Researcher: The target is a cupin domain-containing protein from Hyphomicrobiales: MSLVDIDQATAWDPRLDAIAAAPGNHHVLYEDDVIRVLSVTVAPGESEPVHHHRWPSVFVIDRLAKLRDFDGEGNEIALPFPATFDMPLILKLPPQPAHAVRNEDVVAVHGTRIEFKQGFPK

The starting nanobody, numbered sequentially along its chain, is: QVQLVESGGGLVQAGGSLRLSCAASGSTFSTEIMGWYRQAPGKQRDFLAVINTEGQTGYADSVKGRFTISRDNAKNTAYLQMNSLKVEDTAVYYCAADDPNDPTTDYWGQGTQVTVSS

The predicted pose of the binder on its target:
Amino acid sequence: MSLVDIDQATAWDPRLDAIAAAPGNHHVLYEDDVIRVLSVTVAPGESEPVHHHRWPSVFVIDRLAKLRDFDGEGNEIALPFPATFDMPLILKLPPQPAHAVRNEDVVAVHGTRIEFKQGFPK
Amino acid sequence: QVQLVESGGGLVQAGGSLRLSCAASGSTFSTEIMGWYRQAPGKQRDFLAVINTEGQTGYADSVKGRFTISRDNAKNTAYLQMNSLKVEDTAVYYCAADDPNDPTTDYWGQGTQVTVSS
Repeated sequence: MSLVDIDQATAWDPRLDAIAAAPGNHHVLYEDDVIRVLSVTVAPGESEPVHHHRWPSVFVIDRLAKLRDFDGEGNEIALPFPATFDMPLILKLPPQPAHAVRNEDVVAVHGTRIEFKQGFPK
Repeated sequence: QVQLVESGGGLVQAGGSLRLSCAASGSTFSTEIMGWYRQAPGKQRDFLAVINTEGQTGYADSVKGRFTISRDNAKNTAYLQMNSLKVEDTAVYYCAADDPNDPTTDYWGQGTQVTVSS
């Protein structure tokens, strides 16, 4: 095992992948060699386990709630939302390092996240 | 404008109960969501519970089963019933409410101290 292999494994630890670390919040709807499509939900009052998304994605949120976001150390970080938006909310996201979302609302959040395993198409 | 005033804090022995109140007053609007938060010394403010005008609720896992949020819409007042209190529940407890005309802005009370002794 080379130093490069160790560094890459540590940078995107597969144990922190969304479906491994937060399986209650991320359900695989479809997967092939190019994309992985997730159904994402966080229940009222729930905090996700810490996880990451190693691939860039398009995230379509069709049911929004009042959310807060935290890094892997528990420090609050900004949600990647525009200041104003219409529903459904569409986000084009880079890979996300370890984070956890808390739903501080009385309704669940729901969205569909399309992860691009080879980067966004050019 | 909305002003939020918390009351009902105090000193209580572990295993005891307290009920906090948060009265919202001000101009002519009523808040859609009211919530309770707390801040222990040296820590960040932490989420506890929220309730909307229809009585739907959300709870942090740390307080589920021990804390109950409720509201009286006629008085525009929220309550937090805290049972089975532990020393680690010692904190300043804050009420929060959303602005129904600007959901990106919240109003906060000044806080009420809860101290749980062993």

Modeller: Every structure and outcome here comes from computation rather than measurement.

Researcher: Binder Q56, in CDR2, rests against target V106. What is the expected effect of Q to M at position 56?

Modeller: It is expected to diminish binding greatly. The candidate cannot be placed reliably on the target, so its contacts are unknown. Glutamine's polar tip may suit this spot better than methionine's greasy one.

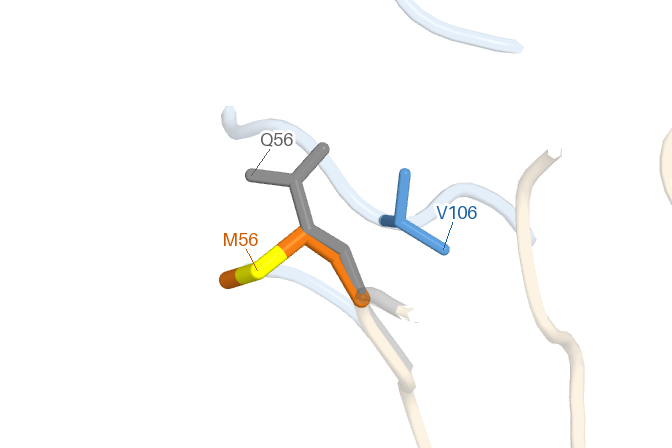
Q to M at position 56, overlaid on the earlier pose, with the old side chain gray, the new orange and target V106 blue. Dashes in these pictures mark polar contacts in a single prediction; the discussion ignores those that don't recur across predictions.

Researcher: Binder G58, in CDR2, grazes target P44, G45, D105 and V106. True or false: G to N at position 58 weakens binding.

Modeller: True, predicted binding is far weaker. No dependable pose emerges; perhaps this design has little room for a side chain there.

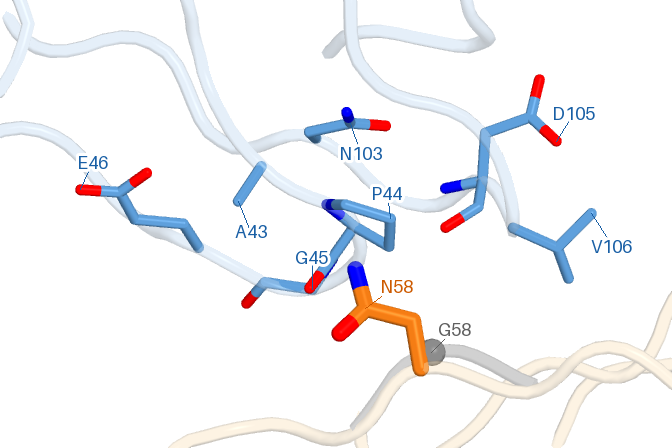
G to N at position 58, overlaid on the earlier pose near target P44, G45, D105 and V106.

Researcher: Binder I33, in CDR1, brushes target D105. Would I to T at position 33 be preferred over the running best?

Modeller: Yes, it is predicted to bind better and is carried forward. Threonine makes no stable target contact, so contacts don't explain the gain. A smaller, polar residue may sit more comfortably near the acidic D105.

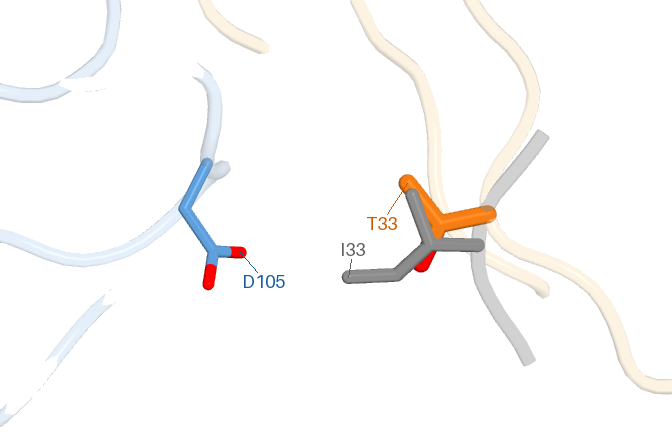
I to T at position 33, with target D105.

Researcher: Binder T57, in CDR2, lightly touches target P44 and V106. After T to P at position 57, how well does the nanobody bind?

Modeller: Much less well, according to the prediction. Proline only grazes V106, and binder D46 loses its salt bridge to target R102. Proline restricts the backbone and lacks an amide hydrogen, which may distort this part of CDR2.

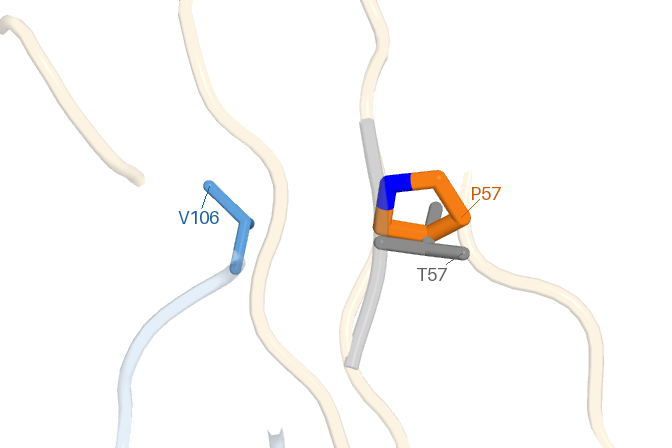
T to P at position 57, with target V106.

Researcher: Binder D102, in CDR3, has no lasting target contact. How would D to R at position 102 change the interaction?

Modeller: It is predicted to strengthen it, and the replacement is kept. Arginine finds no stable partner either. Reversing the charge might suit this acidic target, but no contact confirms that.

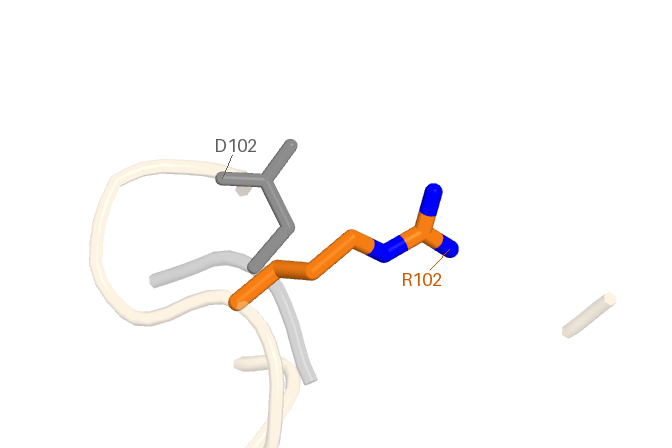
D to R at position 102, with no target residue near enough to draw.

Researcher: Binder T105, also in CDR3, lacks a steady partner on the target. What effect should I expect from T to Y at position 105?

Modeller: It is expected to enhance binding, and this candidate becomes the running best. The pose shifts and tyrosine lies against target K66, plausibly because a broad ring suits lysine's long hydrocarbon stem. Binder T33 now also meets K66, while binder D99 and R102 gain backbone hydrogen bonds to it. In exchange, binder D106 loses its salt bridge with K66, binder F47 leaves target R102, and binder V50 leaves target V106.

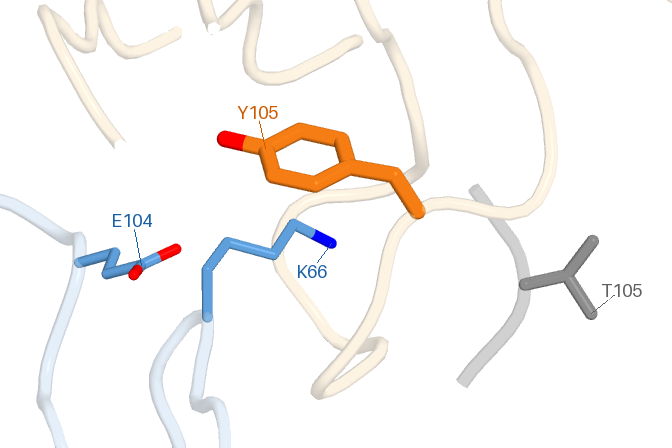
T to Y at position 105, with target K66 and E104 and the old binder overlaid on the new pose.

Researcher: Binder R102 now has that backbone hydrogen bond to target K66. True or false: R to Q at position 102 makes a weaker binder.

Modeller: True, modelled binding weakens. Glutamine keeps the bond, but the pose moves: binder T33 and D99 lose their contacts with K66, and binder P103 comes away from target L64. Arginine has now outranked both aspartate and glutamine, so its positive charge may help indirectly.

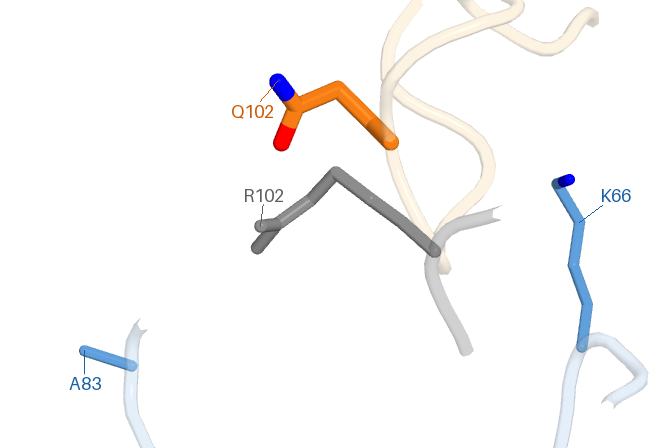
R to Q at position 102, with target K66 and A83.

Researcher: Binder Y105 leans on target K66. Would Y to G at position 105 be preferred over the running best?

Modeller: No, the running best is predicted to bind far better. Glycine holds no steady contact, and binder T33, D99 and R102 lose their hold on K66. The pose shifts and earlier contacts return, including the salt bridge from binder D46 to target R102. That suggests tyrosine supports the whole arrangement around K66.

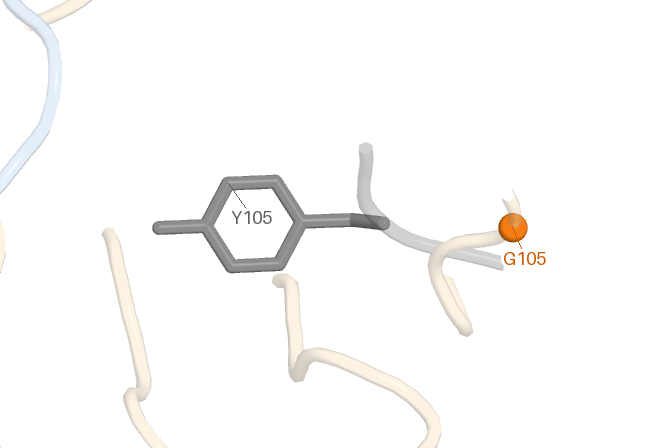
Y to G at position 105, with the old binder overlaid on the new pose and no target residue close enough to show.

Researcher: Binder T104, in CDR3, makes a backbone hydrogen bond to target K66. After T to D at position 104, how well does the nanobody bind?

Modeller: Less well than before, by prediction. Aspartate has no stable contact, and the binder repositions. Its T33 and D99 disengage from K66, and its R45 loses a backbone hydrogen bond to target R68, although its D46 and F47 regain target R102. The added negative charge may unsettle the loop shape that those backbone bonds need.

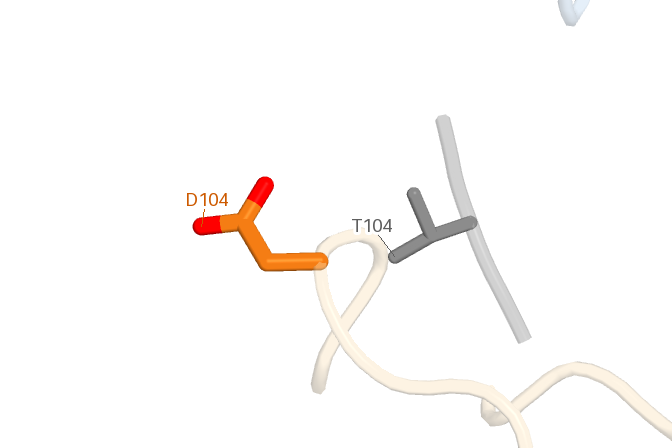
T to D at position 104, with the old binder overlaid on the new pose and no target residue within drawing range.

Researcher: Binder D98, in CDR3, only just reaches target K66. How would D to E at position 98 change the interaction?

Modeller: It would weaken it sharply in the prediction. Glutamate does press against K66 and form a salt bridge, but the pose shifts. Binder T33 and D99 lose K66, and binder Q44 loses its hydrogen bond to the backbone of target E76. The longer acid may gain its bridge at the expense of the surrounding fit.

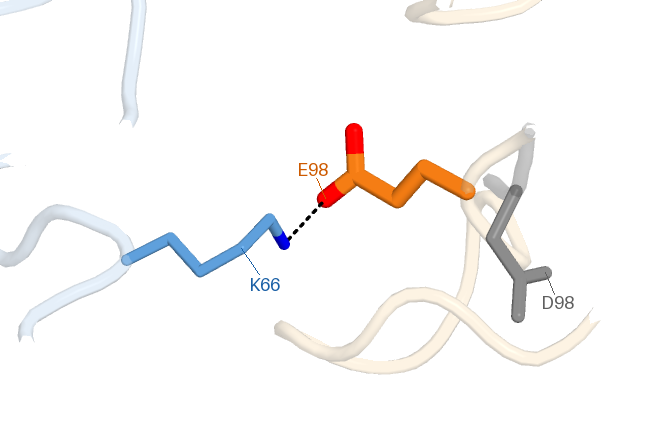
D to E at position 98, with target K66 and the old binder overlaid on the new pose.

Researcher: Back to binder Y105, which rests on target K66. What is the expected effect of Y to K at position 105?

Modeller: Binding is expected to fall steeply. The new lysine finds no lasting partner, and binder T33, D99 and R102 lose K66 as the pose shifts and the framework regains target R102. Repulsion between the lysines could contribute, but glycine has the same effects, so losing tyrosine seems the simpler explanation.

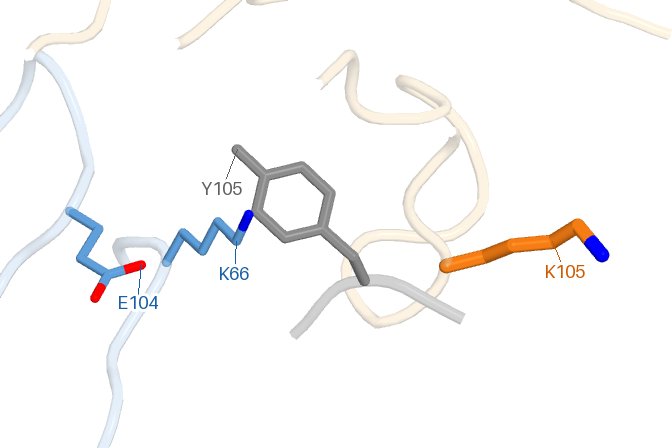
Y to K at position 105, with target K66 and E104.

Researcher: In the running best, binder G58 grazes only target V106. True or false: G to N at position 58 weakens this design.

Modeller: False; predicted binding barely shifts, and glycine stays. Asparagine hydrogen-bonds to the backbone of target D105 without a net gain. The same replacement is very costly in the starting design, so the newer pose may accommodate it better.

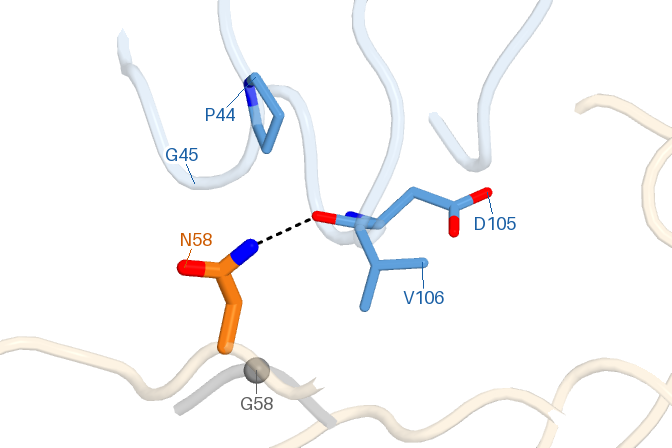
G to N at position 58, with target P44, G45, D105 and V106.

Researcher: With binder Y105 lying against target K66, would Y to F at position 105 be preferred over the running best?

Modeller: No, computed binding strongly favors the running best. Phenylalanine still contacts K66, but binder T104 loses its backbone hydrogen bond to that lysine. Only the hydroxyl is removed, so a ring alone appears insufficient, although the contacts show no partner for that hydroxyl.

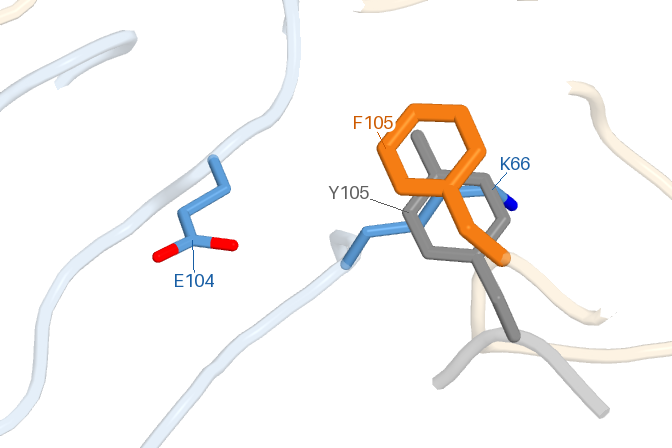
Y to F at position 105, with target K66 and E104.

Researcher: Binder V50, in CDR2, sits against target D105. After V to L at position 50, how well does the nanobody bind?

Modeller: It is predicted to bind less well. Leucine reaches target K66, D105 and V106, but binder N52 loses its contact with V106. The extra bulk may displace a neighbor in an already snug patch.

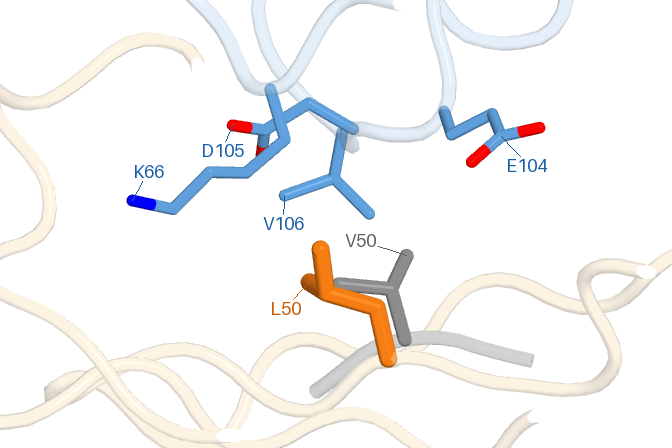
V to L at position 50, with target K66, E104, D105 and V106.

Researcher: How would Y to L at position 105, where the binder's ring meets target K66, change the interaction?

Modeller: It would greatly weaken the modelled interaction. Leucine makes no steady contact. Binder T33 and D99 lose K66 and binder R45 loses its bond to target R68, while binder F47 gains target G45 and R102. Hydrophobic bulk apparently cannot stand in for tyrosine.

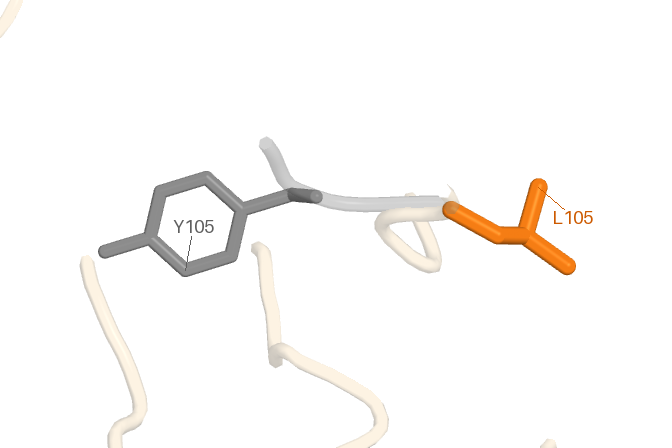
Y to L at position 105, with the old binder overlaid on the new pose and no target residue near enough to draw.

Researcher: What is the expected effect of Y to P at position 105, replacing that same ring against target K66?

Modeller: It is expected to diminish binding greatly. Proline has no stable contact and the pose moves. Earlier contacts with target R102 and V106 return, but binder T33, R45 and P103 lose target K66, R68 and L64, respectively. The missing tyrosine is again the likely cause, perhaps compounded by a constrained backbone.

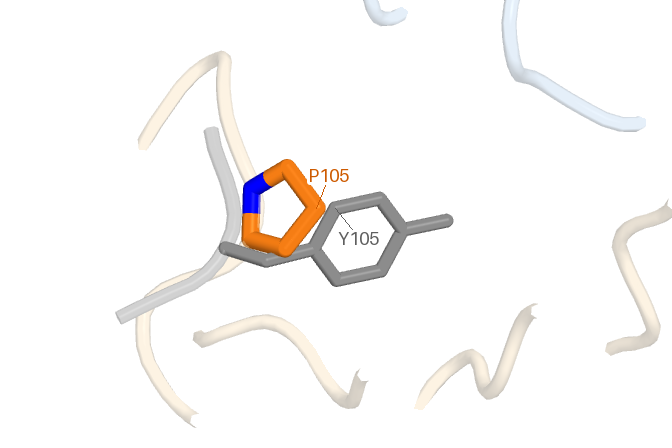
Y to P at position 105, with the old binder overlaid on the new pose and no target residue close enough to show.

Researcher: Which design is best overall?

Modeller: The one combining I to T at position 33, D to R at position 102 and T to Y at position 105. It is predicted to bind far better than the start, with a confidently modelled interface.

Its sequence is: QVQLVESGGGLVQAGGSLRLSCAASGSTFSTETMGWYRQAPGKQRDFLAVINTEGQTGYADSVKGRFTISRDNAKNTAYLQMNSLKVEDTAVYYCAADDPNRPTYDYWGQGTQVTVSS

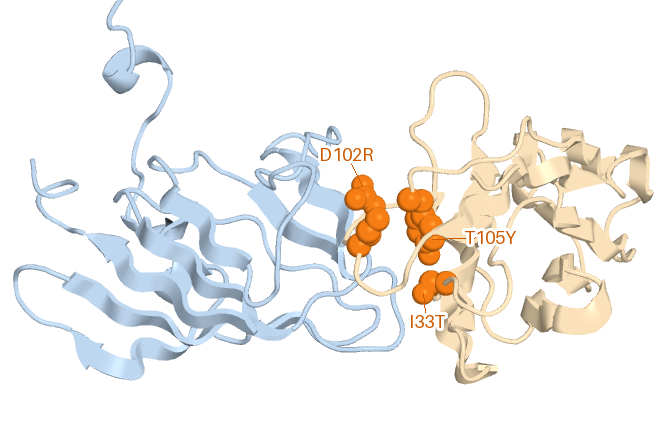
The whole final complex, with the target pale blue, the binder pale orange and the changed side chains as orange spheres.

Researcher: What does this target want from a binder?

Modeller: The predictions favor surrounding target K66, with binder T33 and Y105 against it and backbone hydrogen bonds from binder D99, R102 and T104. Tyrosine at 105 beats every alternative tried, even phenylalanine. Small, polar threonine is favored at 33 and 104, and positively charged arginine at 102. Binder P103 supplies a nonpolar ring against target L64, F81 and F85, plus a backbone hydrogen bond with target L67.

In the framework, the binder's aromatic Y37 and F47 meet target E104, with Y37 hydrogen-bonding to it. Binder Q44 bonds to the backbone of target G74 and E76, and binder R45 makes a backbone bond to target R68. In CDR2, compact V50 fits target D105, while polar N52 and Q56 rest on target V106.

The predictions disfavor leucine at 50, methionine at 56, proline at 57, glutamate at 98 and aspartate at 104. They favor preserving the network around target K66 over adding a contact, even a salt bridge, that disturbs it.